# Substitutions in a minibinder against a PadR family regulator

The target is a PadR family transcriptional regulator from Alphaproteobacteria, possibly a single domain of it: MARAPNTSPQAIKLFSAMVSGANQWRHGYDLMQASGLKSGTLYPLLIRLTESDLLESQWSETEGGRPRARQVYRLTKNGISFASSLLAEECVRDLFKPVASP

The starting design is an 88-residue minibinder: SKKKELKKLEKEAKKLMKAMKKELKRVGVKEKDDYIKVDDLDAYELMAYGWELYTRYLPIMIKLGNKKGIRINNKIVRVLEKIEKLLQ

Structure prediction before any mutation:
């Protein structure tokens, strides 16, 4: 069965890292560590998921001194729903692997 | 040294990103988040911003046939990959 672009193994790793703190804004580098994805895989995925309205992103300001922007991400409401369904489907697929009977 | 190499790569990345921003403006492509001051970014912020420039604008440069924009974008990610190695 062919998978949609937002259901790749890399997307699953990212969603797994994000659902347990879905309301929190996360810095991209922290997501690299949490997901195990390298920057060249992570950031294009974050951008594509943001364009698909599964993530939202912004450049946050730091306190004190000159304002600095830091790219942060979190799941949208649509993203939480999509990720929860995807992760649940992935769990069910593991239970019904071809070599084992339910 | 690792510290000196990182500083050199950060300086190179900033130069390339400024060149990309200038090229986007020259060809009339509106940049998302054009308020970002590249010189203020640290290595982690450069990584995020540079991949944004690459992912968002490389396809547009290709569609426009803008060889300069393509070259700048490709150089950005090569530098970012080197920075990532030094941060690990």
């Amino acid at each position: 069965m062919a998978r949609a672009p937002n259901t790749s193994p890399q997307a699953i790793k990212l969603f797994s890292a994000m659902v347990s703190g879905a309301n929190q804004w996360r810095h991209g580098y922290d997501l690299m560590q949490a997901s195990g994805l390298k920057s060249g895989t992570l950031y294009p995925l974050l951008i594509r998921l943001t364009e698909s309205d599964l993530l939202e992103s912004q450049w946050s300001e730091t306190e004190g001194g000159r304002p600095r922007a830091r790219q942060v991400y979190r799941l949208t409401k649509n993203g939480i729903s999509f990720a929860s369904s995807l992760l649940a489907e992935e769990c069910v697929r593991d239970l019904f692997k071809p070599v084992a009977s339910p | 040294s690792k510290k000196k190499e990182l500083k050199k790569l950060e300086k190179e990345a900033k130069k390339l990103m400024k060149a990309m921003k200038k090229e986007l403006k020259r060809v009339g492509v509106k940049e998302k988040d054009d308020y970002i001051k590249v010189d203020d970014l640290d290595a982690y912020e450069l990584m995020a911003y540079g991949w944004e420039l690459y992912t968002r604008y490389l396809p547009i440069m290709i569609k426009l046939g803008n060889k300069k924009g393509i070259r700048i974008n490709n150089k950005i990610v090569r530098v970012l990959e080197k920075i990532e190695k030094l941060l690990q």

The site on the target spans a helical surface (Y29, M32, S39, G40, Y43, P44, I47, E51), strand residues (S57, W59, Q71, Y73) and the loop from R66 to R70. The binder meets it with helix 2, the preceding loop and part of helix 3. Every structure and change in binding here is computed, not measured.

Each step alters the working design, the best one so far. Substitutions are always in the binder.

## M47→A

M47, in helix 2, rests against the target's M32, S39 and Y43. Predicted affinity after M47→A stands far below that of the starting design. The variant cannot be placed reliably, so its contacts are unknown. Trimming methionine to a methyl group probably leaves a hollow beside target Y43.

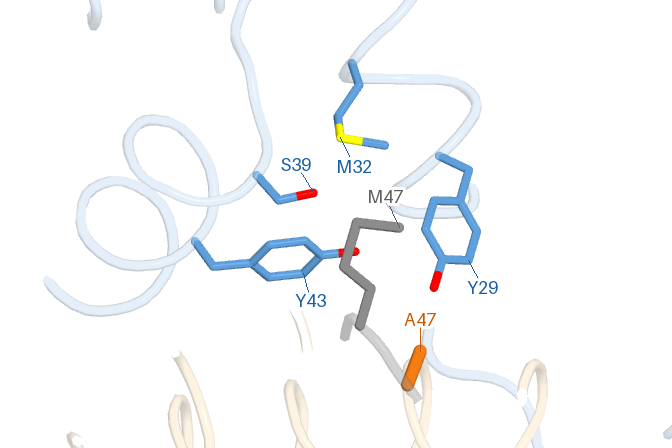
M47→A near target Y29, M32, S39 and Y43, with the old side chain gray, the new one orange and the target's residues blue. In every panel, a dashed line is a polar contact in that particular model; the discussion ignores those that don't recur across predictions.

## A48→V/T55→L

Both positions are in helix 2: A48 touches target Y43, and T55 lies against target P44 and I47. Introduced together, the substitutions produce a large loss in predicted binding. No trustworthy complex emerges. Both add bulk and could crowd the interface, but their effects cannot be separated.

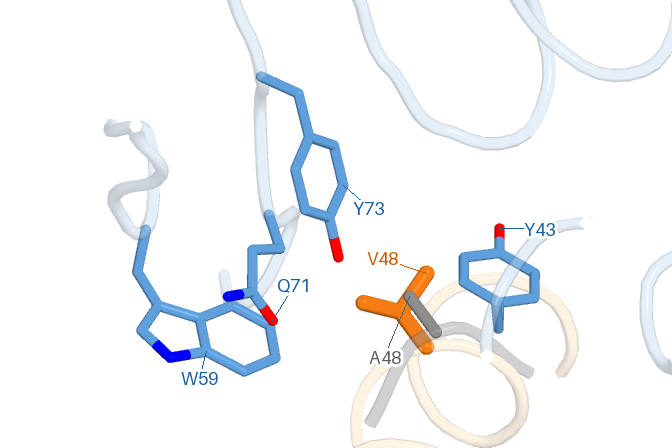
A48→V with target Y43, W59, Q71 and Y73.

## A48→Y

Here A48 alone changes, its methyl contact with target Y43 giving way to an aromatic ring. In this model, the binder appears much worse at binding the target. Again the binding mode is uncertain. There is probably too little room for a ring where helix 2 approaches the target.

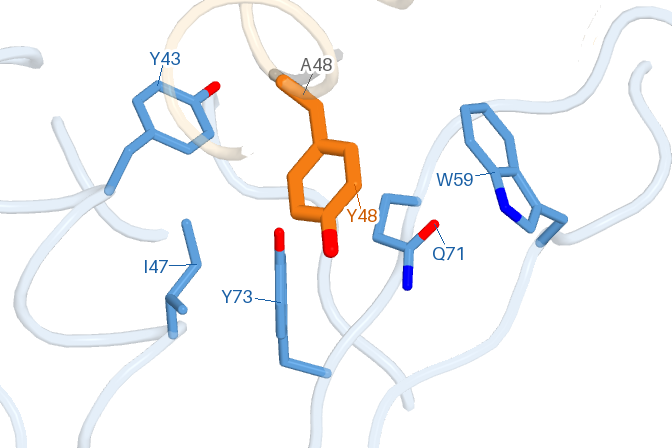
A48→Y among target Y43, I47, W59, Q71 and Y73.

## E84→A

E84 reaches from helix 3 to target S39, hydrogen bonding to both its backbone and its side chain. Compared with the working design, E84→A is predicted to reduce affinity. Alanine only grazes S39, and binder W51 also loses its hydrogen bond to that serine. Removing the carboxylate likely costs helix 3 a polar anchor.

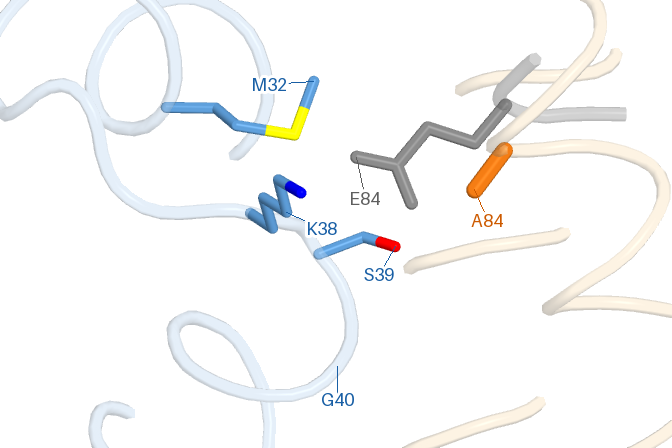
E84→A beside target M32, K38, S39 and G40.

## L41→K/A48→S

Loop residue L41, which brushes target A69, becomes lysine, while A48, against target Y43, becomes serine. The binder's modelled grip loosens. K41 settles against A69, and S48 makes only glancing contact with target Y43, A69 and Q71. Binder Y44 gains contact with target R70, but binder E45 loses its salt bridge to it. A positive charge may be unwelcome near this arginine-rich loop, though neither substitution is tested alone.

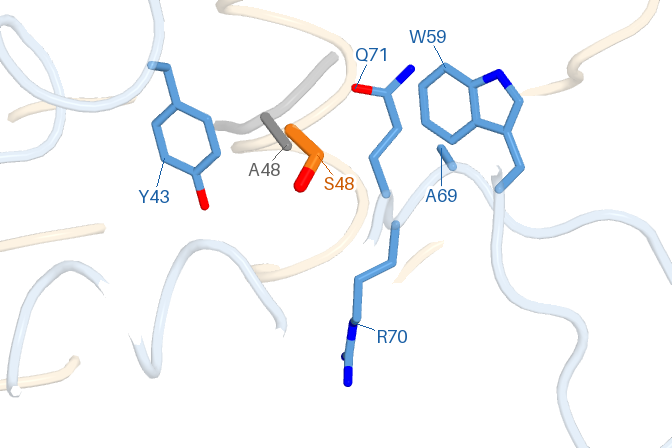
A48→S with target Y43, W59, A69, R70 and Q71.

## E45→Y

E45, early in helix 2, forms salt bridges with target R68 and R70. Predicted affinity after E45→Y falls below that of the working design. The tyrosine spreads across target W59, A69, R70 and Q71, so touching more residues is not enough. It may bring awkward bulk with no charge pairing to compensate.

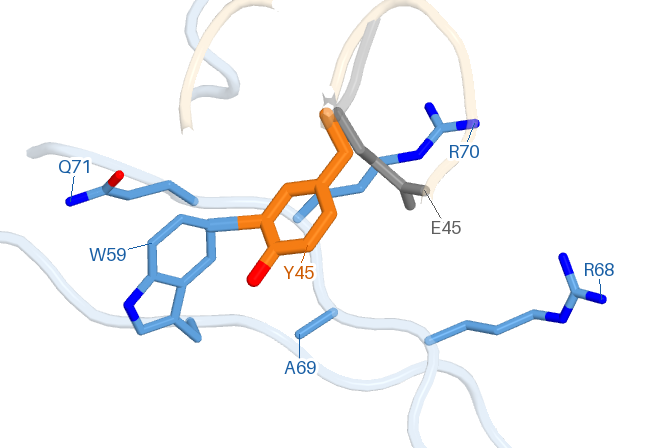
E45→Y with target W59, R68, A69, R70 and Q71.

## M47→F

Phenylalanine replaces the methionine that spans target M32, S39 and Y43. This produces a loss in predicted binding. F47 keeps only Y43, and the salt bridge from binder D40 to target R66 disappears. A rigid ring probably follows this surface less well than an aliphatic chain.

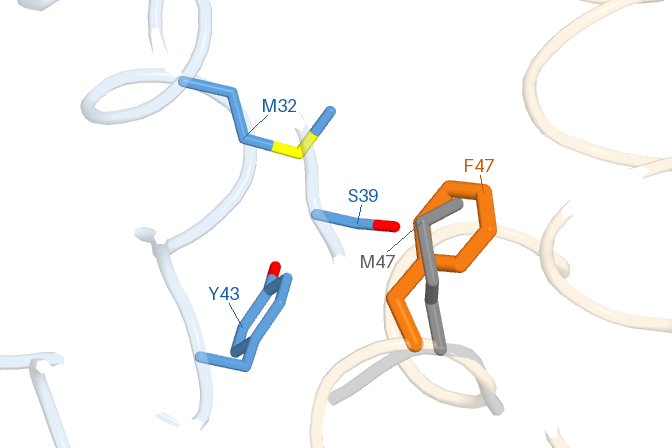
M47→F beside target M32, S39 and Y43.

## E52→N

E52 sits midway along helix 2, against target I47. In this model, E52→N leaves the binder no better or worse at binding. Asparagine keeps I47 and adds a hydrogen bond to target Q71. Meanwhile binder D33, D40 and E45 lose polar links to target W59, R66 and R68, respectively. These changes may cancel, and the design keeps E52.

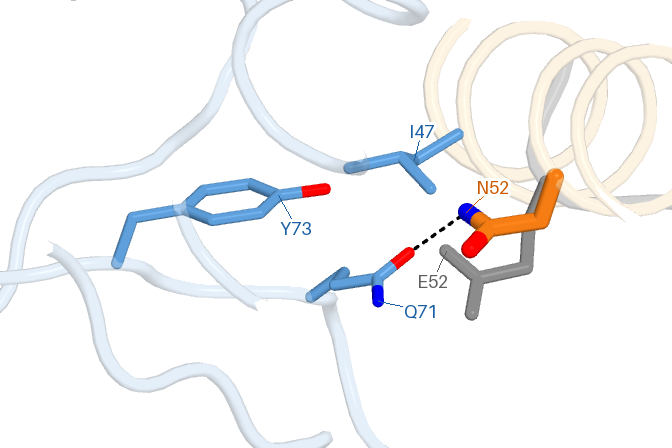
E52→N with target I47, Q71 and Y73.

## K37→R

Loop residue K37 lies near target R66, a like charge. K37→R is predicted to preserve affinity. The arginine makes no lasting contact with the target, suggesting that it adds little to the interface. So far, the starting sequence remains the working design.

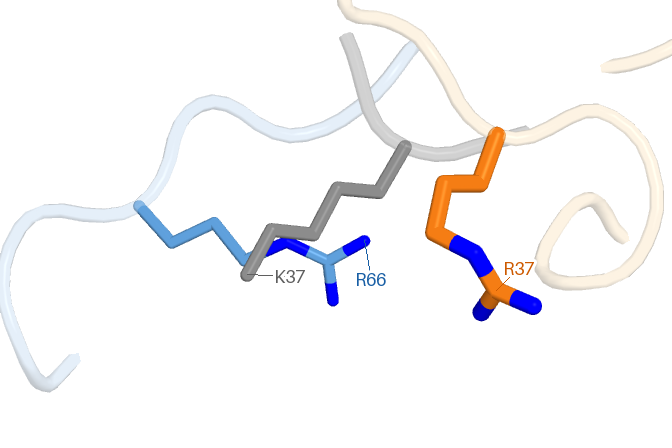
K37→R near target R66.

## E45→G

E45 loses its whole side chain, which pairs with target R68 and R70. The binder's predicted grip tightens, and G45 is carried forward. Glycine merely skims target W59, A69 and R70, but binder D42 and Y44 now lean against R70. The backbone of binder L87 gains a hydrogen bond to target Y29, while the D40 bridge to target R66 is lost.

Since tyrosine also removes the charge and fares worse, the benefit probably comes from space, which lets neighbours close around R70.

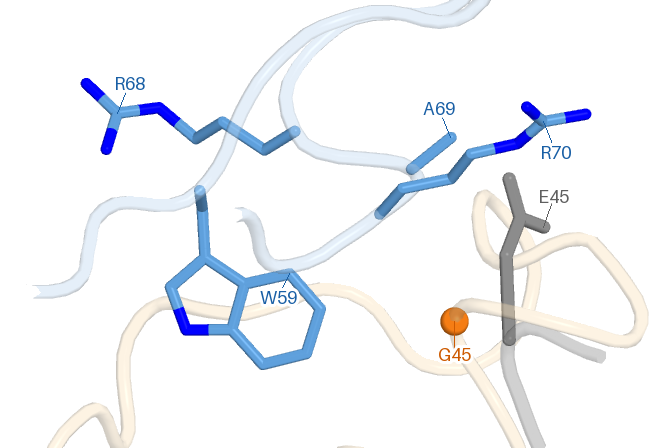
E45→G with target W59, R68, A69 and R70.

## M47→L

In the new working design, M47 touches target S39 and Y43. Predicted affinity after M47→L stands level with that design, and methionine stays. Leucine contacts only Y43, just as phenylalanine does, so the contacts do not explain their different outcomes. A medium-sized aliphatic chain may simply fit better.

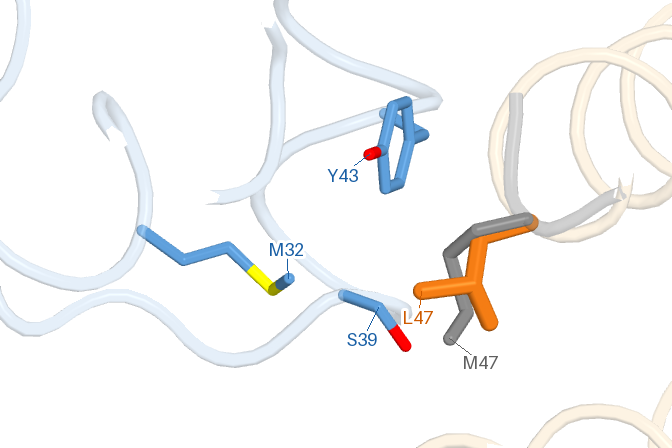
M47→L beside target M32, S39 and Y43.

## E84→D

E84, doubly hydrogen bonded to target S39, is shortened by one carbon. This produces no net change in predicted binding and is not adopted. Aspartate keeps one hydrogen bond to S39. Binder W51 and L87 lose theirs to target S39 and Y29, while binder R56 gains contact with target I47. Set beside the alanine result, this suggests that what matters is a carboxylate within reach of S39.

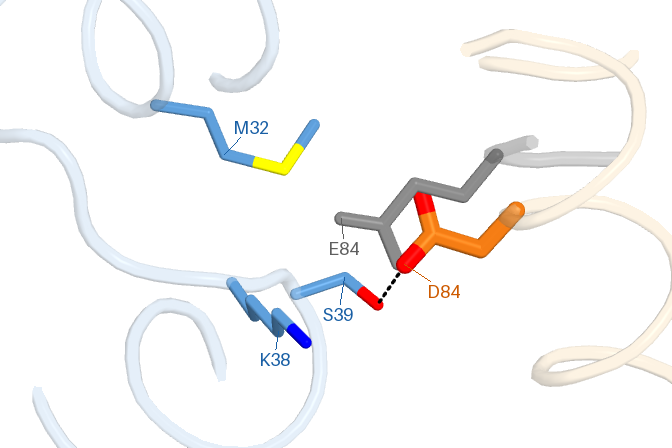
E84→D beside target M32, K38 and S39.

## R56→E

R56, in helix 2, forms a salt bridge with target E51. In this model, R56→E appears to leave the binder far worse at binding. The complex has no dependable arrangement. The likely cause is that an attractive pair becomes two acids facing each other.

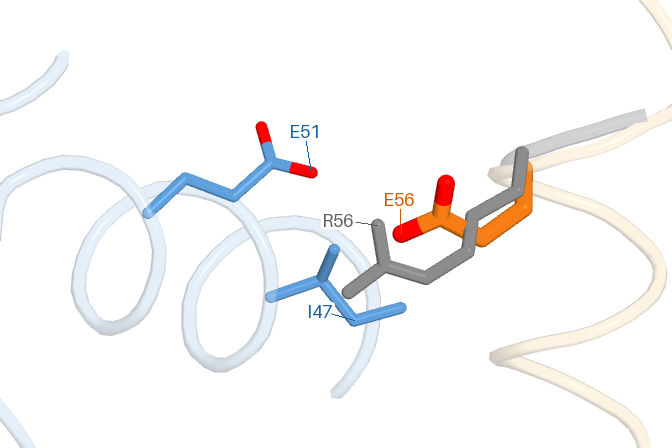
R56→E, overlaid on the working design's pose, with target I47 and E51.

## A48→S/K85→E

A48 touches target Y43, whereas K85, in helix 3, has no stable partner on the target. Together, A48→S/K85→E are predicted to enhance affinity, and both enter the working design. S48 contacts target Y43 and Q71, and binder E52 gains a hydrogen bond to Q71. E85 still makes no persistent contact.

Serine may suit the polar Q71, or the charge reversal may act at a distance. Neither can take the credit alone, particularly as serine also features in the weaker L41→K pair, in an earlier background.

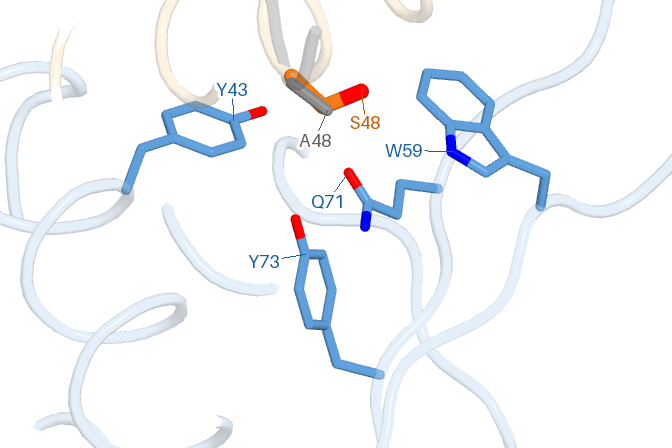
A48→S among target Y43, W59, Q71 and Y73.

## D40→I

Loop residue D40 now rests against target P67. With D40→I, the binder's modelled grip slackens, so aspartate stays. Isoleucine scarcely reaches target P67 and R68. It probably buries little surface while giving up a negative charge near a basic loop.

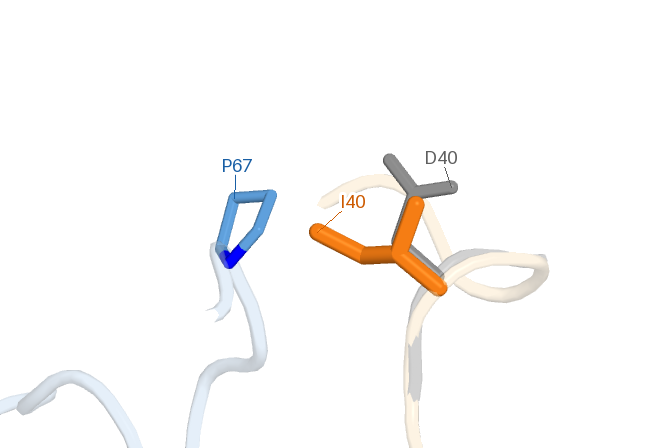
D40→I near target P67.

## D33→Y

D33, in the same binder loop, hydrogen bonds to target W59. Predicted affinity after D33→Y stands above that of the working design, and the substitution is kept. Tyrosine lies against W59 and hydrogen bonds to target S57. Binder K32 gains a salt bridge to target E51, and R56 gains contact with target I47. Binder S48 loses contact with target Y43, and W51 loses its hydrogen bond to target S39.

Tyrosine plausibly suits this spot because its ring covers the tryptophan while its hydroxyl finds a polar partner.

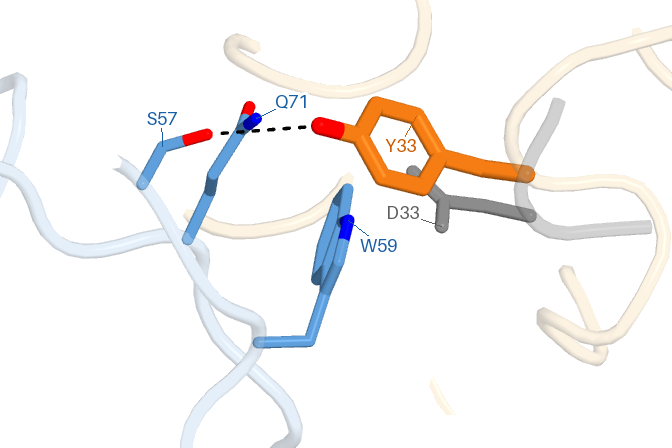
D33→Y with target S57, W59 and Q71.

## The resulting design

The best design carries D33→Y/E45→G/A48→S/K85→E: SKKKELKKLEKEAKKLMKAMKKELKRVGVKEKYDYIKVDDLDAYGLMSYGWELYTRYLPIMIKLGNKKGIRINNKIVRVLEKIEELLQ

It is predicted to bind far better than the starting design, and its interface is modelled with confidence.

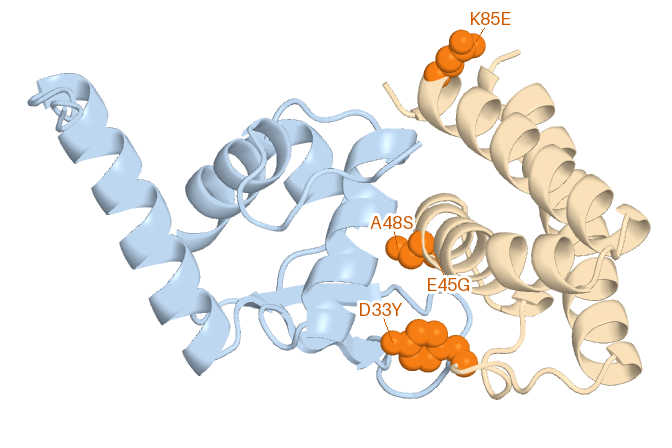
The whole final complex, with the target pale blue, the binder pale orange and the side chains that differ from the start as orange spheres.

## What this target wants

On the target's helical surface, the predictions favor methionine or leucine at binder position 47 against Y43, a positive charge at 56 opposite E51, and a carboxylate at 84 for S39. Along the strands, they favor tyrosine at 33 against W59 and S57, and a small residue, alanine or serine, at 48. Near the arginine-rich loop, they favor glycine at 45 and aspartate over isoleucine at 40.

Binder Y44, Y49, W51 and T55 supply further packing, and D42 pairs with target R68 and R70, although none is tested individually. The predictions argue against aromatic bulk at binder positions 45, 47 and 48, alanine at 47 or 84, and an acid at 56.